Student: The target is DNA-(Apurinic or apyrimidinic site) lyase 2-like from Nicotiana, possibly just one domain of it: MRFNMLCGCGQSASLRTSTTNANPGRRFFGCKYYGDKDRVACGFFQWYDPEFPDQSKEIILGLQKDKMELEVELKKKKKKKK

The starting minibinder is: MSDIEIEIKMLKEKLKLIKKIKKKDFSEEEYKFYKKVVKRAEKVLNSGEISKISPEDFAILTILIEIFSLKYEILKNS

The predicted pose of the binder on its target:
Amino acid sequence: MRFNMLCGCGQSASLRTSTTNANPGRRFFGCKYYGDKDRVACGFFQWYDPEFPDQSKEIILGLQKDKMELEVELKKKKKKKK
Amino acid sequence: MSDIEIEIKMLKEKLKLIKKIKKKDFSEEEYKFYKKVVKRAEKVLNSGEISKISPEDFAILTILIEIFSLKYEILKNS
Repeated sequence: MRFNMLCGCGQSASLRTSTTNANPGRRFFGCKYYGDKDRVACGFFQWYDPEFPDQSKEIILGLQKDKMELEVELKKKKKKKK
Repeated sequence: MSDIEIEIKMLKEKLKLIKKIKKKDFSEEEYKFYKKVVKRAEKVLNSGEISKISPEDFAILTILIEIFSLKYEILKNS
């Protein structure tokens, strides 16, 4: 059974997924208020996943690029259909 | 329900969509590779030992499902 992580703000930490080139697809717990313009995040950060093997990182980065290209293509098709 | 349990439930539902893919939707090499990743994940999920899916395989599978969903939506909008 996993612990419920609390951030320094006293809130349940949010499970998030990294999109950085160094840690693609690696999940971590972060402050609930991270990215919230109206609140000060406490800076809580804890990796949930271990570091991935380099081969897996390369695969994930390639898949993320493929996904981005498809998102652009879909947006163009929806815009043309209007 | 924990964040992980929610992710696994969503993965199982999306695996049903991926099992409907056709060989014609992807290159032969892509199709074979992705089917193997899905089969590996399915075996662990069916065993009830969810923690045995490697974190990297879970990440790859999650992105694959998102890609398949996007390809399906593109086809609907062509």

Tutor: All structures and outcomes here come from a structure prediction model, so real binding may differ.

Student: What does I74Y do to the binder?

Tutor: It is predicted to be neutral. I74, on the binder's third helix, lies against the target's helical residues L70, E73, L74 and K77. Tyrosine gives up target L70 but hydrogen bonds to the backbone of K77, which may be an even trade. The starting design stays.

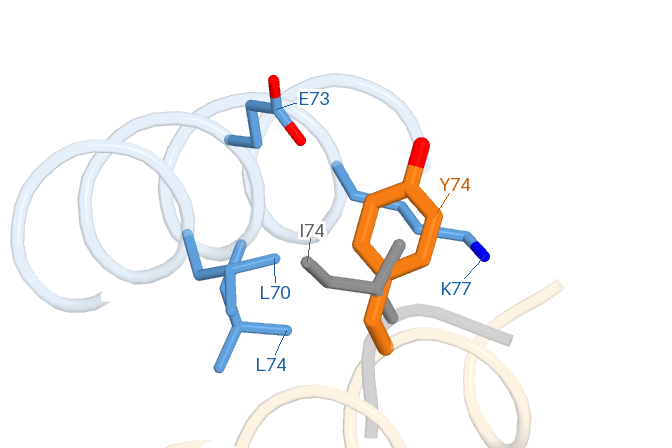
I74Y beside target L70, E73, L74 and K77, with the old side chain gray, the new one orange and the target blue. Here and below, any dashes link polar atoms that lie close in one sampled model; the text counts only contacts that most of the models share.

Student: What about I67V/S78N?

Tutor: No real change is expected. In the third helix, the shorter valine still meets target L63 and K67, exchanging target L70 for D66. At the binder's tail, asparagine hydrogen bonds to target K77, which serine only grazed. Neither substitution is kept.

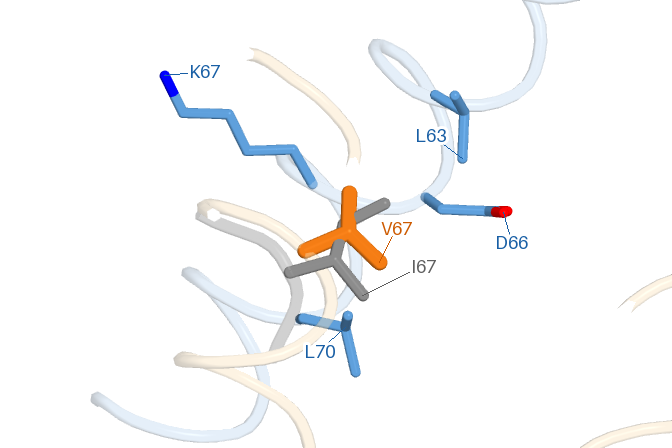
I67V with target L63, D66, K67 and L70.

Student: And N77D, at the end of the third helix?

Tutor: The model predicts neither gain nor loss. Asparagine hardly reaches the target, while aspartate rests against target K77 and forms a salt bridge with K81. Elsewhere, binder E7 loses its salt bridge to target R27, and binder E30 comes near the like-charged target D66. These changes may cancel, and N77 stays.

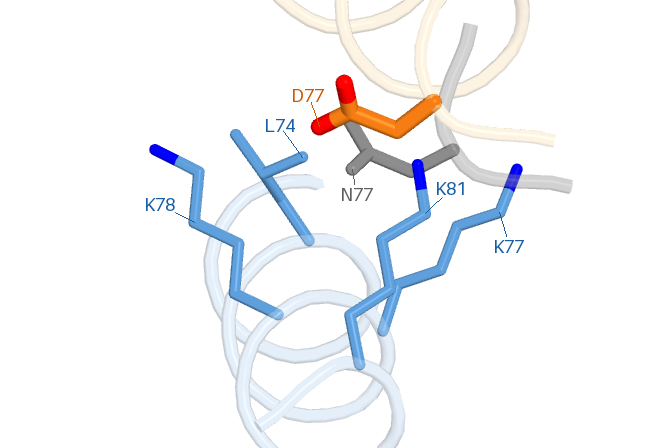
N77D near target L74, K77, K78 and K81.

Student: How does I63V fare?

Tutor: It is predicted to be harmless, though no improvement. Binder I63, midway along the third helix, touches target I60 and L63. Valine, a carbon shorter, holds only L63, so the contact with I60 seems dispensable here. The isoleucine remains.

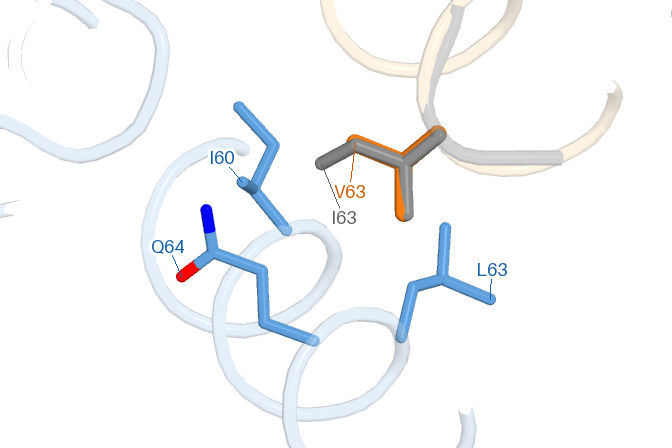
I63V facing target I60, L63 and Q64.

Student: What happens with E7I/P55M?

Tutor: Predicted stability is about the same. Isoleucine in the first helix cannot make the salt bridge that E7 has with target R27. Binder P55 starts the third helix against the target's loop residues D49, P50 and F52, and methionine adds Y48 to these. The pair is not carried forward.

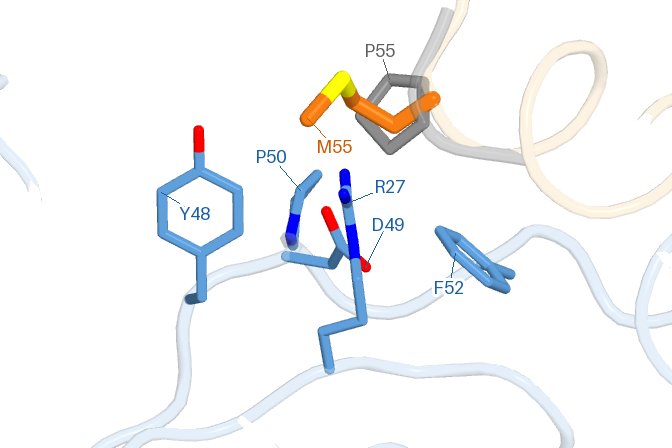
P55M with target R27, Y48, D49, P50 and F52.

Student: Next is D3S/E66K.

Tutor: This pair is expected neither to help nor to hurt. Binder D3 only brushes target L15 and F29, and serine finds no lasting partner. Lysine at binder position 66 still lies along target K67 but loses the salt bridge to it, and binder E7's bridge to target R27 goes too. Neither charge pair appears essential, perhaps because exposed charges are well solvated anyway. The starting design stands.

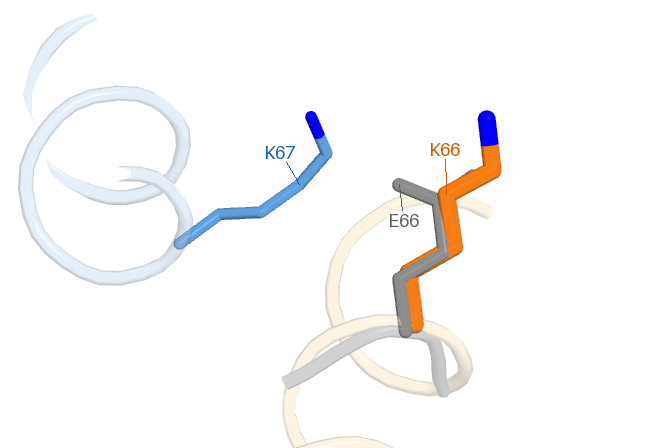
E66K next to target K67.

Student: What does A59M do?

Tutor: It gives a predicted gain. Alanine, early in the third helix, touches target G25 and F52. Methionine keeps both and extends to target R27 and I60, so its long, flexible, nonpolar side chain probably fills space that alanine leaves empty. The first helix also engages target L15, with binder I4 against it and binder D3 hydrogen bonded to its backbone. This becomes the best design so far.

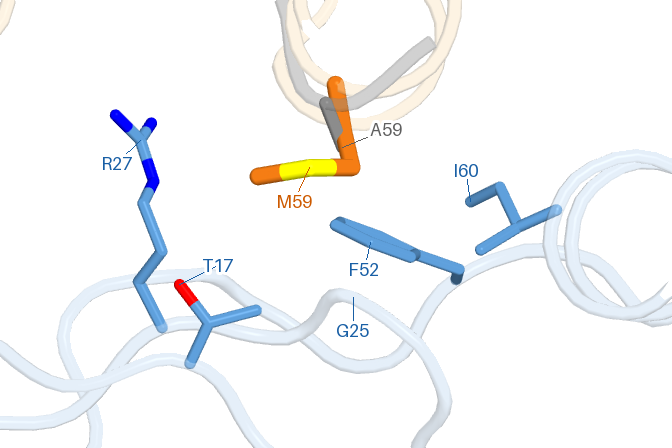
A59M among target T17, G25, R27, F52 and I60.

Student: With M59 in place, what about L15W in the binder's first helix?

Tutor: That is expected to hurt. Neither leucine nor tryptophan makes a consistent target contact, and the only addition is binder F33 touching target I59, so the contacts don't explain the loss. The bulky ring might disturb the binder's own fold. Leucine stays.

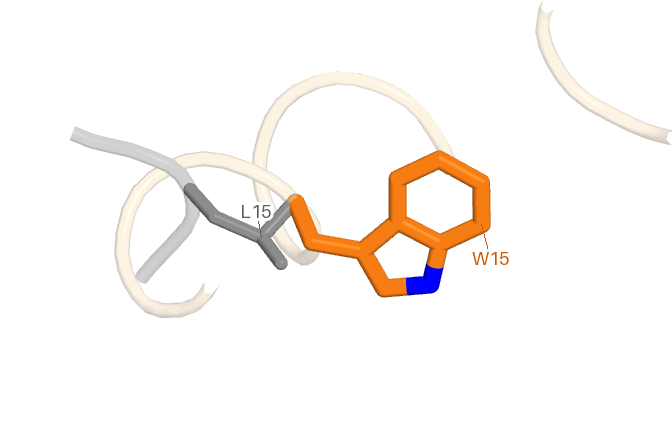
L15W in the binder, with no target residue near enough to draw.

Student: And I4V, in the same helix?

Tutor: It comes out neutral in the prediction. Binder I4 touches target L15 and Y48, while valine reaches only Y48. A slightly smaller nonpolar side chain apparently suffices, but the best design so far keeps I4.

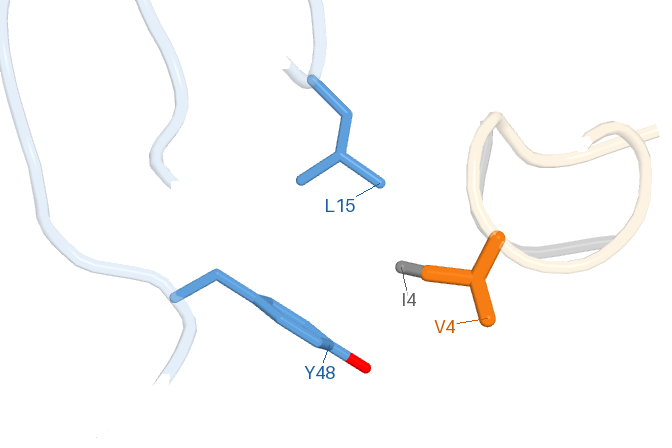
I4V beside target L15 and Y48.

Student: How about A41G/E56D?

Tutor: Together they are predicted to be harmless. Binder position 41, in the second helix, has no regular target contact with either residue. Binder E56, near the start of the third helix, sits against target F52, P53 and S56. Aspartate preserves those contacts and the negative charge, and adds a hydrogen bond to S56. With no gain, the pair is set aside.

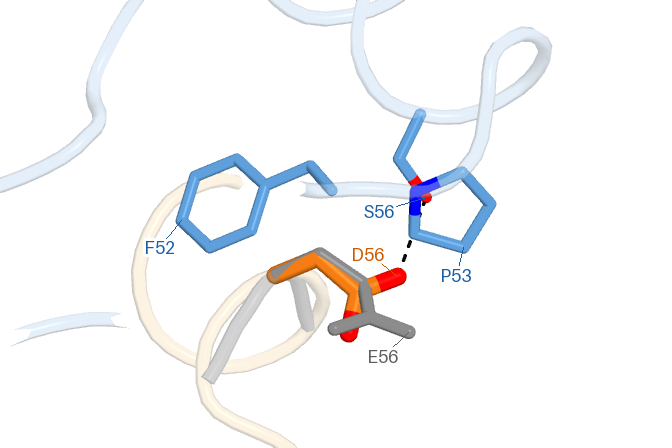
E56D with target F52, P53 and S56.

Student: What does I74H bring?

Tutor: No appreciable change is predicted. Like tyrosine, histidine lets go of target L70 and keeps E73, L74 and K77. This end of the interface seems to accept quite different side chains, and I74 is retained.

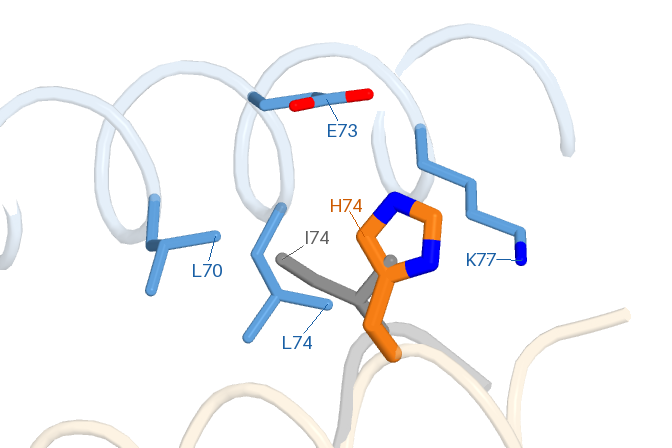
I74H against target L70, E73, L74 and K77.

Student: What about E56L/I60Y?

Tutor: The pair is predicted to destabilize the complex. Leucine keeps target F52 and S56 but loses P53. Tyrosine, a turn along the binder's helix, preserves isoleucine's contacts with target I59 and I60 and hydrogen bonds to target S56. Elsewhere, binder I4, M59 and L64 part from target L15, R27 and L63, respectively. The binder may be seated less well, though either substitution could be responsible. Both are dropped.

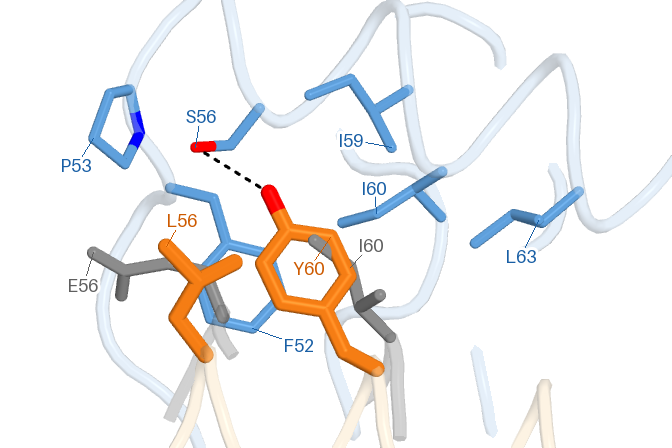
E56L/I60Y with target F52, P53, S56, I59, I60 and L63.

Student: And E56M/L70R?

Tutor: That is a large predicted loss, and the model cannot place the binder with any certainty, so there are no new contacts to read. Binder L70 normally lies among target K67, L70 and E71, where arginine would put a charge beside a leucine and a lysine. Methionine also removes the acid at binder position 56. The effects can't be separated, and neither substitution is kept.

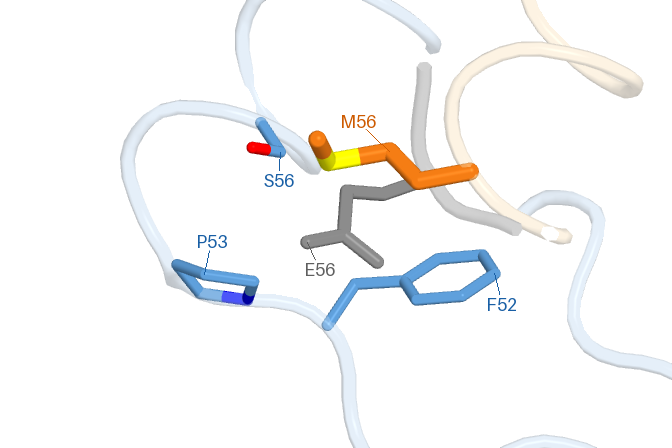
E56M near target F52, P53 and S56.

Student: How does E56M/F58E do?

Tutor: It is expected to hurt badly. Methionine, like leucine, loses target P53. Binder F58 lies against R27 on a target strand, and glutamate replaces that contact with a salt bridge, while binder D3 and I4 come away from target L15. An aromatic face may suit this arginine better than an opposite charge does, but E56M clouds the comparison. The best design so far is unchanged.

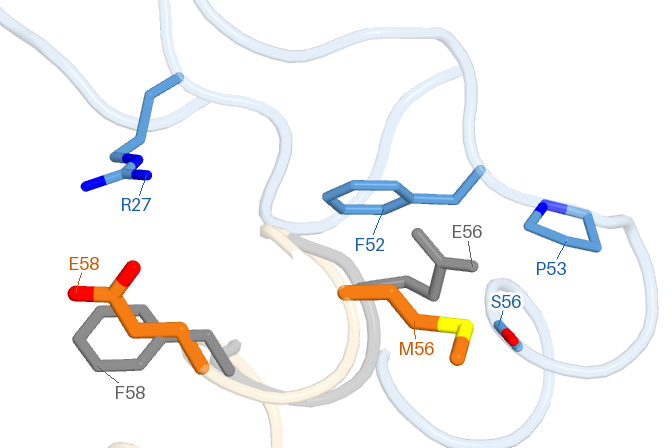
E56M/F58E with target R27, F52, P53 and S56.

Student: What comes of K16D/I63F?

Tutor: This variant is predicted to stabilize the complex. Binder position 16, in the first helix, has no stable target contact before or after. In the best design so far, binder I63 touches only target L63, whereas phenylalanine spreads across target I60, L63, Q64 and K67. Binder M59 meanwhile releases target G25 and I60 but holds R27 and F52. The ring's broader coverage of the target helix is a plausible cause, although K16D may contribute. Both substitutions join A59M in the best design so far.

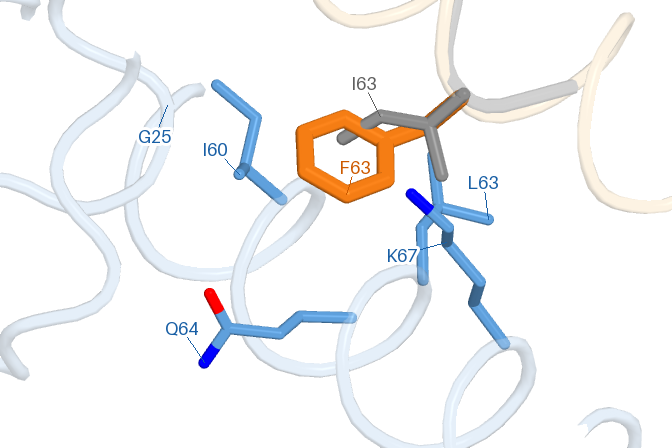
I63F among target G25, I60, L63, Q64 and K67.

Student: What does E56L do alone on that design?

Tutor: It is predicted to be very harmful. Leucine picks up target I60 but again loses P53. Nearby, binder P55 leaves target F52, binder M59 leaves target R27, and binder I60 leaves target I59. Since aspartate is tolerated and every variant with leucine or methionine here fares worse, I infer that an acidic side chain helps seat this end of the helix. E56 stays.

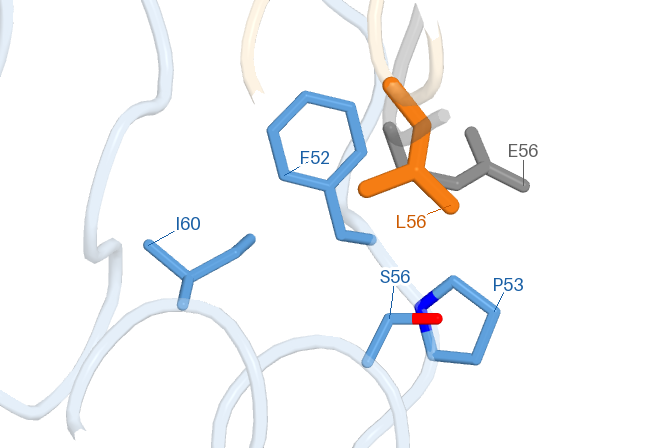
E56L with target F52, P53, S56 and I60.

Student: And F58V?

Tutor: The predicted loss is large. Phenylalanine rests against target R27, while valine has no lasting target contact. As in the variant with F58E, binder D3 and I4 lose target L15. Aromatic rings can stack favorably with arginine, and this one may also help position the first helix. F58 is kept.

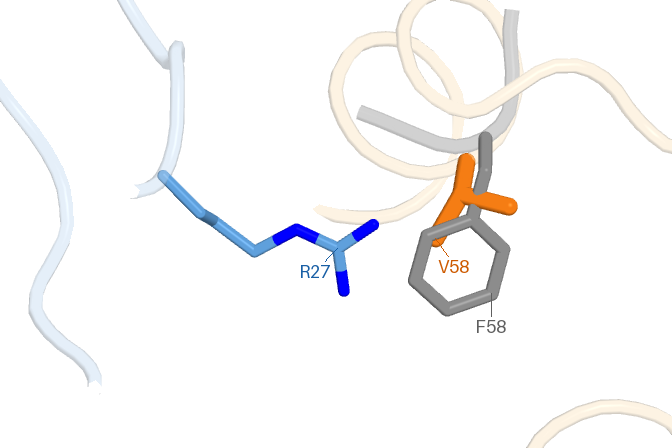
F58V beside target R27.

Student: What about M59E/L70F?

Tutor: It is predicted to destabilize the complex severely, leaving no reliable binding arrangement. Glutamate puts a charge where methionine meets target R27 and F52, possibly a poor match for that aromatic ring. Phenylalanine may crowd the spot that leucine occupies among target K67, L70 and E71. Either could be the cause, and both are discarded.

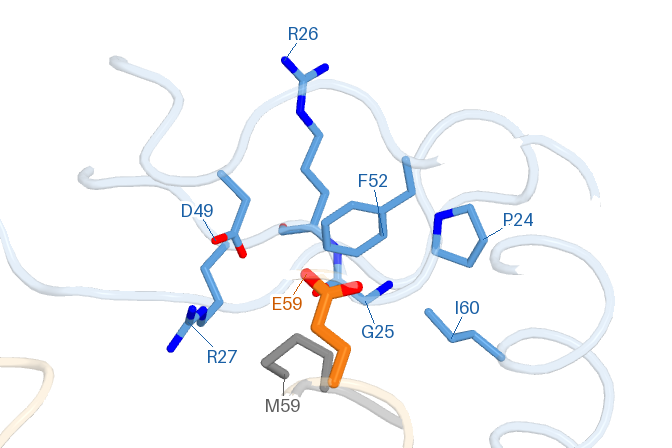
M59E, with the variant laid onto the earlier design's pose, near target G25, R27, D49, F52 and I60.

Student: Which design is best overall?

Tutor: The one carrying K16D/A59M/I63F, a large predicted gain over the start, with a confidently modelled interface: MSDIEIEIKMLKEKLDLIKKIKKKDFSEEEYKFYKKVVKRAEKVLNSGEISKISPEDFMILTFLIEIFSLKYEILKNS

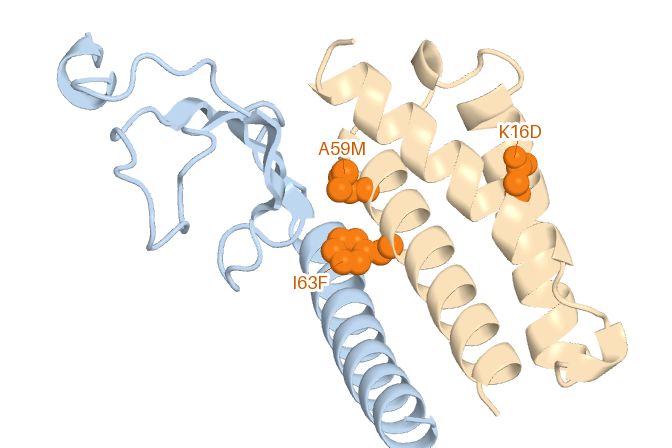
The final complex, with the target pale blue, the binder pale orange and the side chains that differ from the start as orange spheres.

Student: So what does this target want from a binder?

Tutor: The predictions favor a helix laid along the target's helix and anchored near target R27 and F52. At that anchor they favor an acid at binder position 56, an aromatic ring at 58 against target R27, and a long nonpolar side chain such as methionine at 59. Farther along, binder I60, F63, L64, I67 and L70 form a nonpolar stripe over target I59, I60, L63, K67 and L70. The support for F63 and L70 comes only from paired substitutions. Binder D3 and I4 add contacts around target L15.

Binder positions 74, 77 and 78 look permissive, as do the salt bridges from binder E7 and E66. The predictions argue against leucine or methionine at binder position 56, replacing the ring at 58, and tryptophan at 15. Less certainly, they also disfavor glutamate at 59, tyrosine at 60, and arginine or phenylalanine at 70.